# Side-chain recognition between a minibinder and OsmC

The starting design was a helical minibinder of 80 residues, set against a largely helical surface of osmotically inducible protein OsmC from Alphaproteobacteria. All structures and binding effects described here were computed, and none was measured.

Target sequence: MGNIVTVKEHSKGTSERSRPKNGKMGGVYTQDVLARGHHLYADEPEDLGGTDLGPSPFEFVLAGLGSCTTITLRMYANRKKWPVAHIGVDVSYKKSGFGADMKSVFIRKITIEGDLDEAQLKRMMAIANKCPVHKMLEAETEIQTEWV

Starting binder sequence: ERYSPRGAIEELRRRIAENKHDHEAMLFILMQNEVLLEDIENDDGELTEAEKAEYAAQARELIVEARAVIAAIEEEEAAQ

Modelled complex:
């Protein structure tokens, strides 16, 4: 079974926000996201003409990096049997550099709750760099597009 | 209880066998094997040099196996 994420407009043929009735209906940018049997919404914020029914496309990329990071750290902590009660991360994005050296920078601010010493926390920081999505975002990539 | 790479090696070997067709799972398994090798090779203060050599060899073998499984999955996906 392939890992296919399907994204489709929530409302066919509309270019304007639909009027809500008995619940949230979304608008012209609202997307249904189907991933391995899970349903999510993607949208844009209202000040960009969306209906804010779900995260923006860019926020999905940040969430992918964030969740891969916390899962990787939890897997390692569990294997080492380290007393980690909670793991969280705030992920953000910025441009950095100048001219031809301009690059995208993802920033992770990691919080670990648990009785860990300084060496253990330092190791957890190093392990955060090992997650598969981190490696994917650092790699040179190609996007292939076709009509179906 | 004292940490030992033997249990982690056995667990990761089992997970490779169980997940040969799951691309995402195998990426995590490979990462876990790579991290295990690093922990073994770097001084964690719990292994003799003989134990380091033995466990490192086993971890390297699992990494090679995991990479081969991943390559096979990726080849299948590209053929679709």
């Amino acid at each position: 079974m392939g890992n296919i994420v399907t994204v489709k407009e929530h409302s066919k043929g509309t270019s304007e926000r639909s009027r809500p009735k008995n619940g949230k209906m979304g608008g012209v940018y609202t997307q249904d996201v189907l991933a391995r049997g899970h349903h999510l919404y993607a949208d844009e914020p209202e000040d960009l003409g969306g209906t804010d029914l779900g995260p923006s496309p860019f926020e999905f990329v940040l969430a992918g990096l964030g969740s891969c990071t916390t899962i990787t750290l939890r897997m390692y902590a569990n294997r080492k049997k380290w007393p980690v009660a909670h793991i969280g991360v705030d992920v953000s994005y910025k441009k950095s550099g100048f001219g031809a050296d301009m690059k995208s920078v993802f920033i992770r601010k990691i919080t670990i709750e648990g009785d860990l010493d300084e060496a253990q926390l330092k190791r957890m920081m190093a392990i955060a760099n090992k997650c598969p999505v981190h490696k994917m975002l650092e790699a040179e990539t190609e996007i292939q597009t076709e009509w179906v | 209880e004292r940490y030992s790479p033997r249990g982690a090696i056995e667990e990761l070997r089992r997970r490779i066998a169980e997940n040969k067709h799951d691309h995402e799972a195998m990426l995590f398994i490979l990462m876990q094997n790579e991290v295990l090798l690093e922990d073994i090779e770097n001084d964690d203060g719990e292994l003799t040099e003989a134990e380091k050599a033995e466990y490192a060899a086993q971890a390297r073998e699992l990494i090679v196996e995991a990479r081969a499984v991943i390559a096979a999955i990726e080849e299948e996906e590209a053929a679709q």

The binder's second helix made most of the contacts. At one end, its Leu27 and Phe28 met a nonpolar patch formed by target Cys68, Ile71, Met75 and Pro132. In the middle, binder Met31 rested against target Thr72 and Lys130, and binder Val35 against target Tyr76, Ile127 and Lys130. The binder's acidic Glu34, Glu38 and Asp39 paired with target lysines and arginines, while Ala8 on its first helix lay against target Arg79.

Each trial made one or more swaps in the binder and was compared with the baseline, meaning the best design up to that point.

## The amino terminus and the face of the second helix

In the first trial, Ala8Gln was predicted to destabilize the complex severely. The alanine methyl had rested against target Arg79, and the variant could not be placed reliably on the target. A longer, polar side chain may have been difficult to accommodate there.

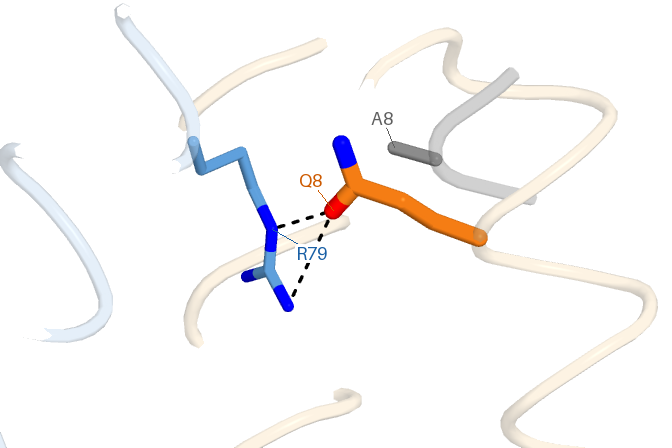
Ala8Gln beside target Arg79, with the old side chain in gray, the new one in orange and the target residue in blue. Only one of the repeated predictions is pictured each time, with dashes for its possible hydrogen bonds; the discussion ignores those that don't recur across predictions.

Versus the baseline, Glu1Phe together with Glu34Tyr was predicted to bind far worse. Binder Glu1 had formed a salt bridge with target Lys81, and binder Glu34 with target Lys135. Neutral aromatic rings cannot replace those charge pairs, a plausible cause of the loss, but no dependable binding geometry emerged and neither swap was tested alone.

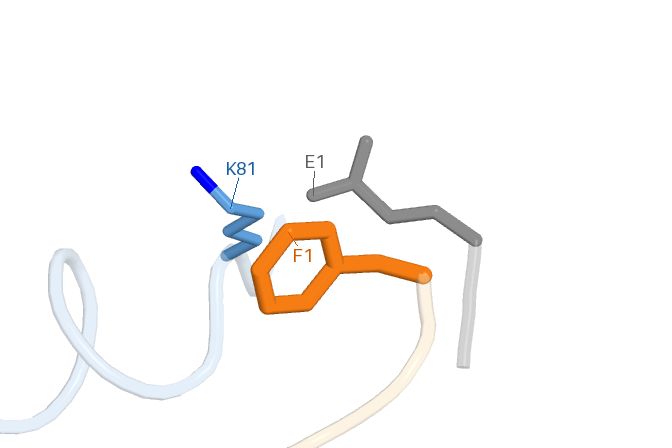
Glu1Phe shown with target Lys81.

With Leu27Phe and Val35Met, the modelled association deteriorated sharply. The leucine had touched target Pro132, and the valine had nestled among target Tyr76, Ile127 and Lys130. Flexible methionine may have suited that space less well than compact valine, although the variant's position was uncertain and the swaps' effects could not be separated.

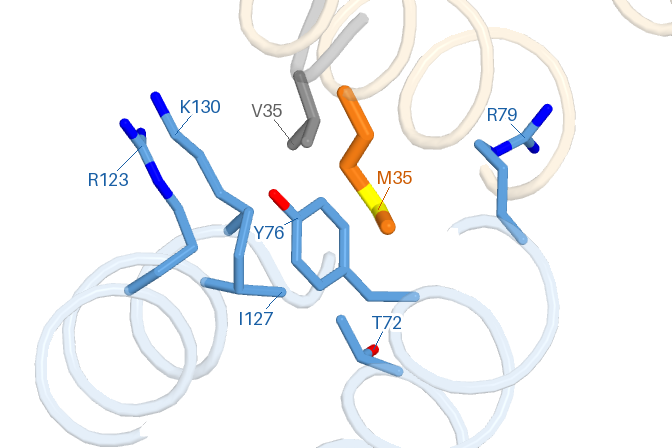
Val35Met among target Thr72, Tyr76, Arg79, Arg123, Ile127 and Lys130.

## The flanking helices

The Glu77Ile variant gained predicted binding strength and became the baseline. The glutamate, on the binder's third helix, had no stable partner on the target, whereas isoleucine brushed target Gly2. Binder Glu1 meanwhile lost its packing against target Lys81. A nonpolar side chain may have suited the target's amino terminus better, but so light a contact did not fully explain the gain.

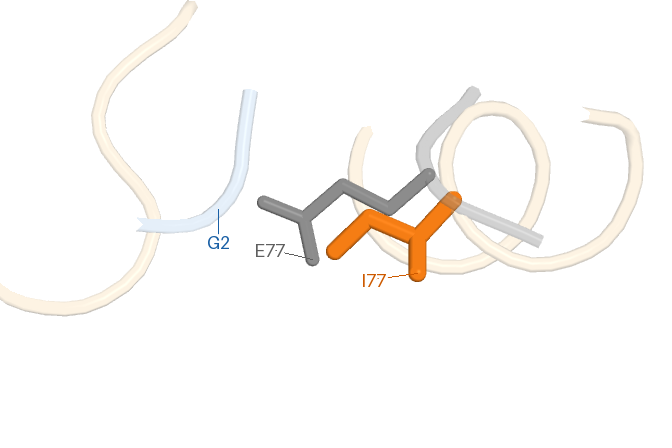
Glu77Ile shown with target Gly2.

Ala8Gly left the computed stability of the complex about unchanged, and alanine stayed. Without the methyl, the position only grazed target Arg79, which also lost its backbone hydrogen bond with binder Gln32 and its salt bridge with binder Asp39. A new salt bridge between binder Asp22 and target Arg36 may have compensated.

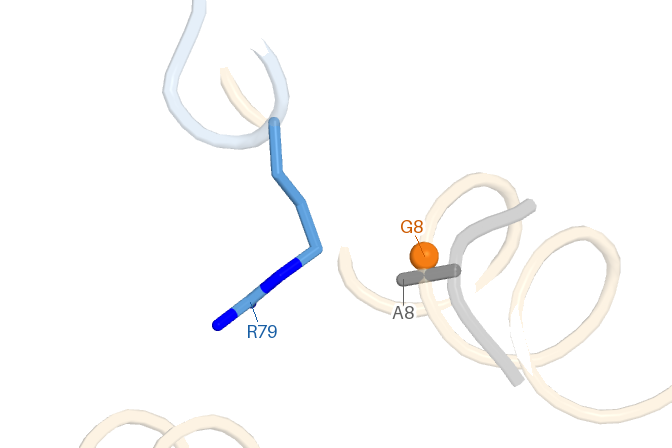
Ala8Gly beside target Arg79.

## The nonpolar patch and the middle of the second helix

Compared with the baseline, Arg2Glu plus Phe28Tyr was predicted to bind better, and both swaps were carried forward. In the binder's opening loop, Arg2 had made no lasting target contact, while Glu2 just reached target Lys81. The phenylalanine had lain against target Cys68, Met75 and Pro132 in the baseline, and tyrosine kept these while regaining target Ile71. Either a more suitable charge near the lysine or fuller coverage of the patch could have been responsible.

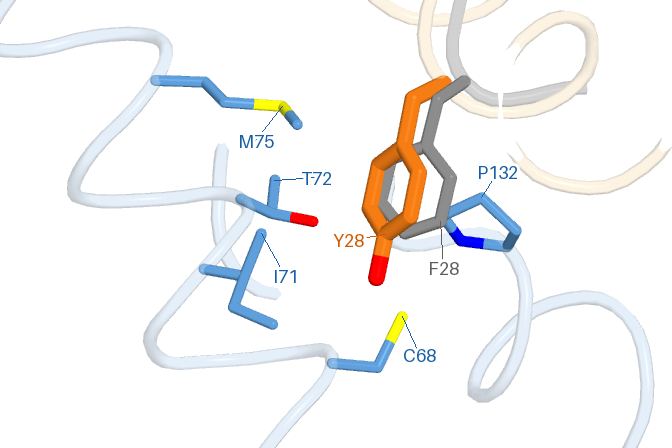
Phe28Tyr with target Cys68, Ile71, Thr72, Met75 and Pro132.

With Gln32Arg, the predicted association weakened greatly. The glutamine had leaned on target Met75 and shared a backbone hydrogen bond with target Arg79, but arginine kept only a faint touch on the methionine. Binder Tyr3 also lost its packing against target Arg79 and Lys80, as did binder Ala8 against that arginine. The added positive charge was probably unwelcome beside this basic stretch.

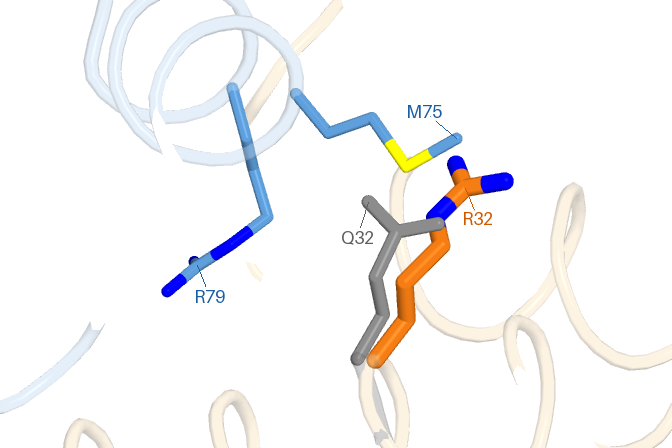
Gln32Arg with target Met75 and Arg79.

The modelled interaction of the Tyr28Ala variant lost much of the baseline's strength. The ring had spanned target Cys68, Ile71, Met75 and Pro132, and without it no trustworthy bound arrangement was found. A methyl group presumably covered too little of this nonpolar surface to anchor the helix.

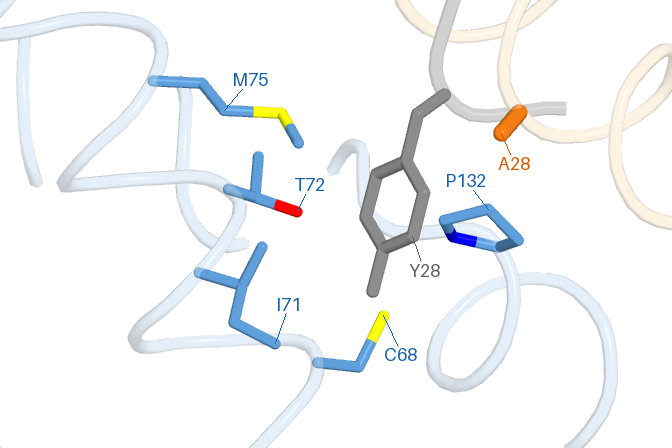
Tyr28Ala with target Cys68, Ile71, Thr72, Met75 and Pro132.

## The two ends of the second helix

Val35Trp combined with Glu38Tyr was computed to destabilize the complex heavily. Tryptophan kept the valine's neighbors and also reached target Thr72, Met75 and Arg79. Tyrosine exchanged the glutamate's salt bridges to target Arg123 and Lys130 for packing against those residues and target Ala126, and binder Asn42 gained a backbone hydrogen bond with target Arg123.

However, binder Ala8, Leu27 and Tyr28 lost their respective contacts with target Arg79, Pro132 and Cys68. The added bulk may have shifted the binder, so that broader local contact came at the cost of both charge pairing and fit elsewhere.

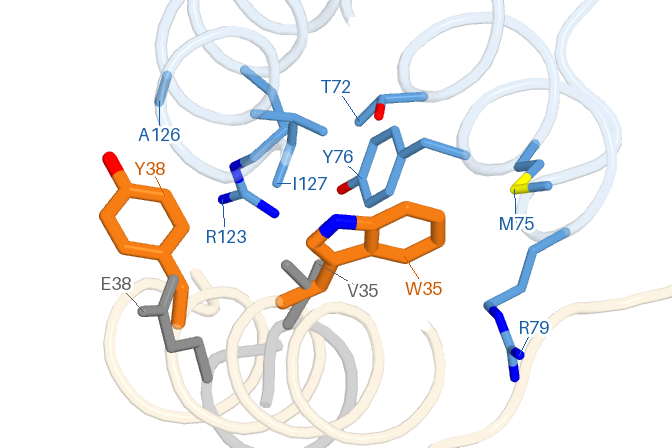
Val35Trp and Glu38Tyr with target Thr72, Met75, Tyr76, Arg79, Arg123, Ala126 and Ile127.

Against the baseline, Leu27Phe with Asp39Trp was expected to bind far worse. The leucine had touched only target Pro132, whereas the aspartate had been hydrogen-bonded to target Tyr76 and salt-bridged to target Arg79, Lys80 and Arg123. Loss of that network seemed the likelier cause, though this double swap gave no reliable structure to inspect.

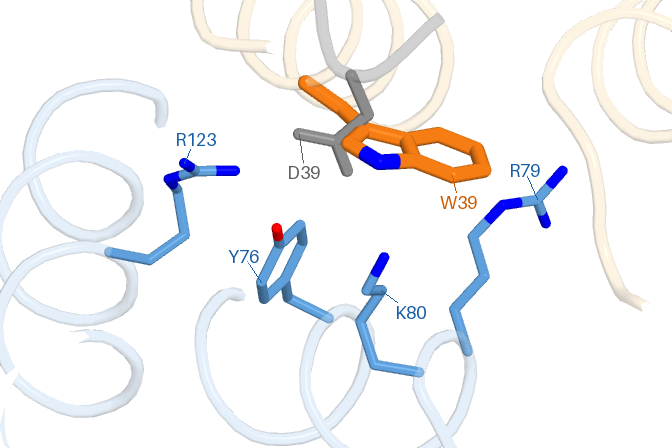
Asp39Trp among target Tyr76, Arg79, Lys80 and Arg123.

With Glu24Ala, the predicted association seemed to hold, and the baseline was kept. Both side chains, near the start of the binder's second helix, merely skimmed target Asn3, suggesting that the carboxylate contributed little at this edge.

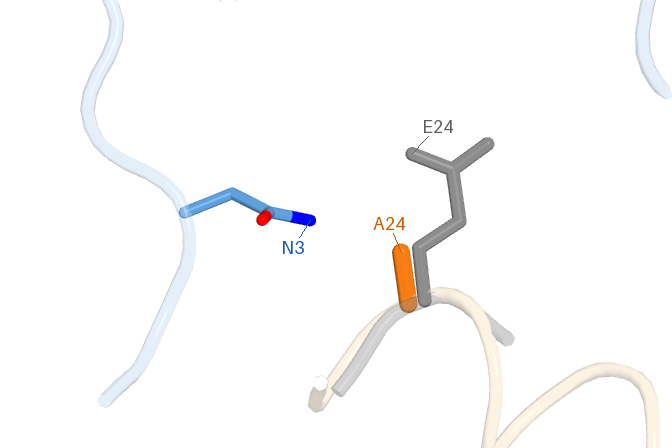
Glu24Ala beside target Asn3.

The Glu38Arg variant fell far below the baseline in computed binding strength. The glutamate had bridged to target Arg123 and Lys130, and its replacement set a positive charge close to that same arginine. Turning attraction into repulsion was the probable cause, consistent with the earlier loss when tyrosine replaced this acid as part of a pair.

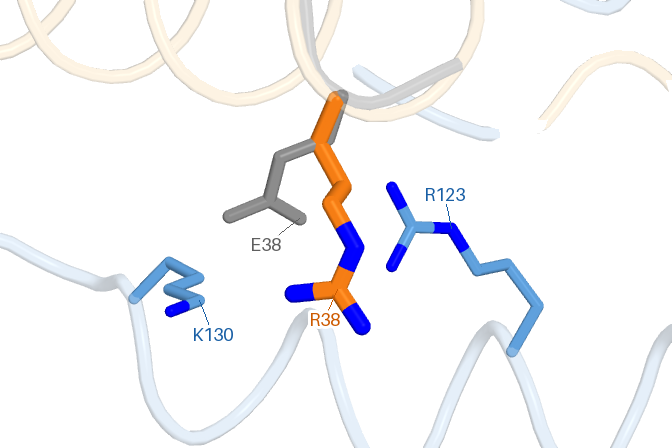
Glu38Arg with target Arg123 and Lys130.

Tyr28Lys strongly destabilized the modelled complex. Of the ring's contacts across the nonpolar patch, only a glancing one with target Pro132 survived, and a new hydrogen bond from binder Glu24 to target Asn3 did not make up the difference. Taken with the alanine result, this suggested that the patch needed a broad, uncharged surface.

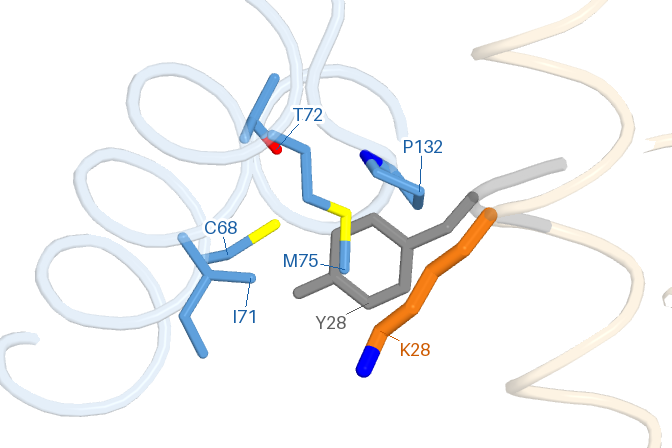
Tyr28Lys with target Cys68, Ile71, Thr72, Met75 and Pro132.

## Around target Arg79 and Pro132

Relative to the baseline, Leu36Tyr was predicted to bind about equally well, and it was not adopted. This leucine on the second helix had only marginal contact with target Arg79 in the baseline, and tyrosine did no more. The position apparently had room for a ring but little use for one.

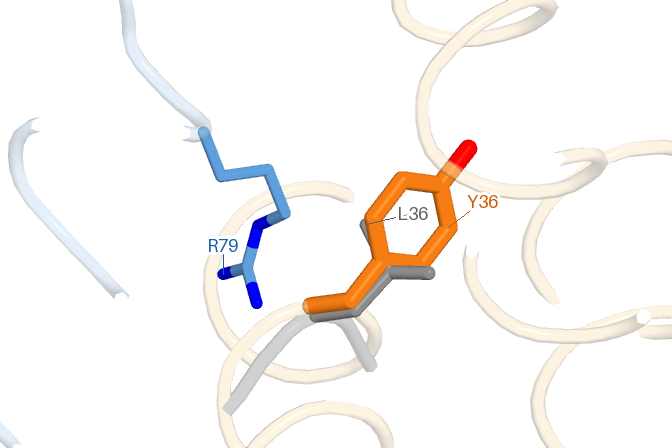
Leu36Tyr beside target Arg79.

With Arg15Glu, the predicted association improved greatly, and the variant became the baseline. The arginine, on the binder's first helix, had held no persistent target contact, whereas glutamate formed a salt bridge with target Arg79. Binder Glu11 also gained salt bridges to target Arg79 and Lys81, and binder Gln32 gained a hydrogen bond to target Arg79. Reversing the charge probably allowed this helix to engage a basic surface that it had previously repelled.

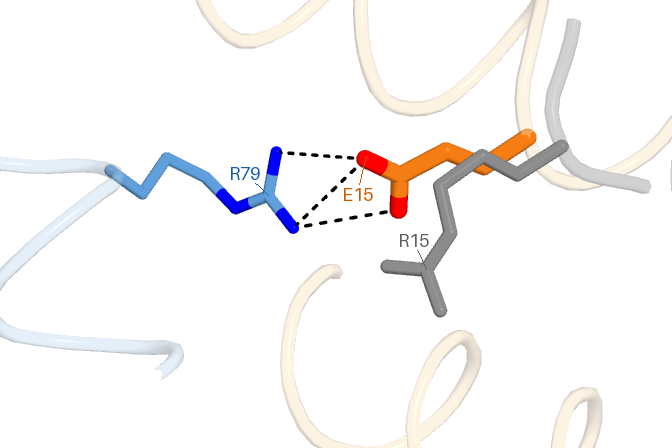
Arg15Glu beside target Arg79.

The interaction made by the Ala8Asp variant was computed to be far weaker than the new baseline's. Aspartate kept the alanine's contact with target Arg79 and added a salt bridge to it, and binder Gln32 also settled against that arginine. Yet binder Tyr3 lost its packing with target Lys81, binder Glu11 lost its salt bridge to the same lysine, and binder Val35 lost a backbone hydrogen bond with target Arg123. Fitting a carboxylate into close quarters, near other acids, may have cost more than the new pairing returned.

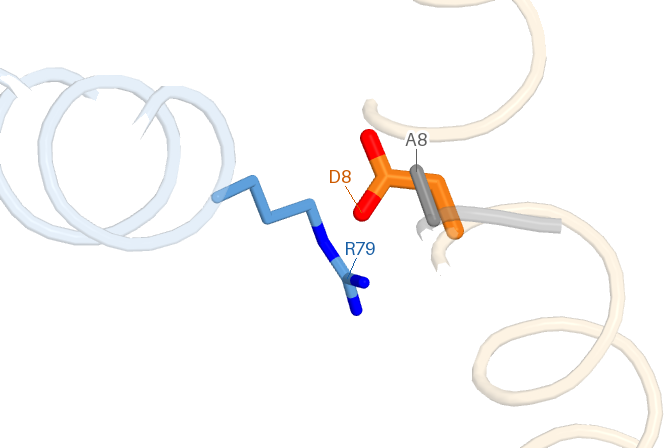
Ala8Asp beside target Arg79.

Leu27Tyr left the predicted stability of the complex essentially unchanged, so leucine remained. Either side chain rested against target Pro132. This tolerance of a ring hinted that the earlier losses involving Leu27Phe owed more to the accompanying swaps, although phenylalanine itself was never tried alone.

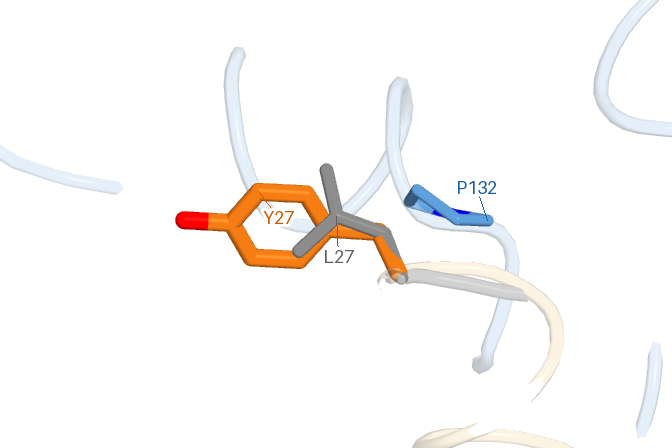
Leu27Tyr beside target Pro132.

Versus the baseline, Ala8Trp was predicted to bind worse. The indole reached target Tyr76 as well as Arg79, but binder Tyr3 and Leu12 lost their packing against the arginine, and binder Glu11 lost its salt bridge to target Lys81. The ring seemed to displace its neighbors. Size alone could not explain this position, since the smaller, more polar glutamine and aspartate had fared worse against their baselines.

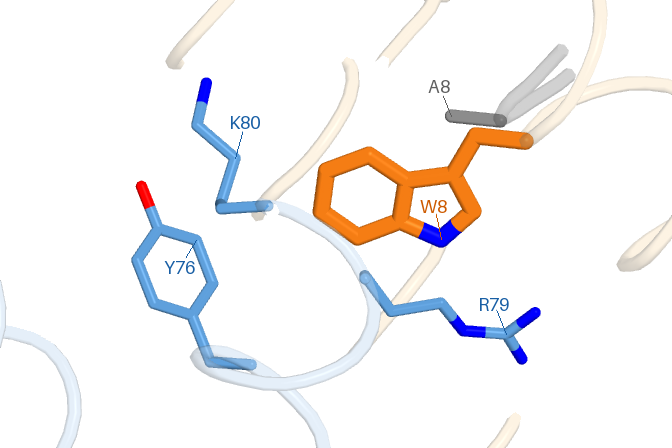
Ala8Trp with target Tyr76, Arg79 and Lys80.

## The interface as a whole

The best design of the series carried Arg2Glu, Arg15Glu, Phe28Tyr and Glu77Ile. It was predicted to bind far better than the starting design, and its interface was modelled with confidence.

Final binder sequence: EEYSPRGAIEELRREIAENKHDHEAMLYILMQNEVLLEDIENDDGELTEAEKAEYAAQARELIVEARAVIAAIEEEIAAQ

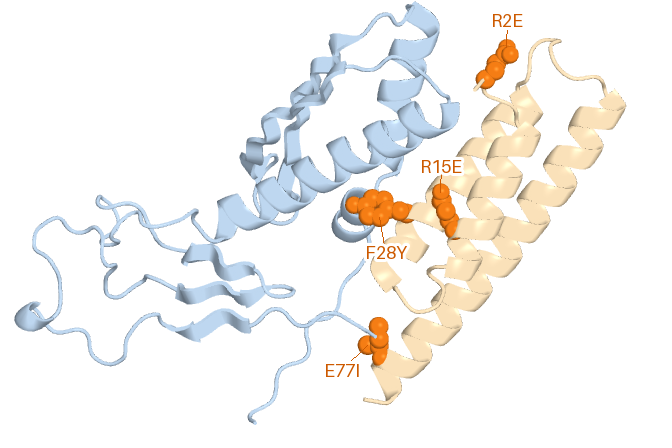
The whole final complex, with the target in pale blue, the binder in pale orange and the side chains that differ from the start as orange spheres.

The predictions favored a nonpolar helical face bordered by acids. An aromatic ring at binder position 28 covered the patch around target Met75 and Pro132, with binder Met31 and a compact Val35 continuing the face. Binder Glu11 and Glu15 engaged target Arg79, while binder Glu34, Glu38 and Asp39 between them met target Lys80, Arg123, Lys130 and Lys135. A small residue suited binder position 8, and isoleucine at binder position 77 lay against target Met1 and Gly2. Binder positions 24, 27 and 36 tolerated the single swaps tried.

The predictions disfavored positive charge at binder positions 15, 32 and 38, removal of the ring at 28, and every residue larger than alanine tried at 8. On the less direct evidence of paired swaps, they also argued against enlarging binder Val35 or replacing the salt-bridging acids with aromatic side chains.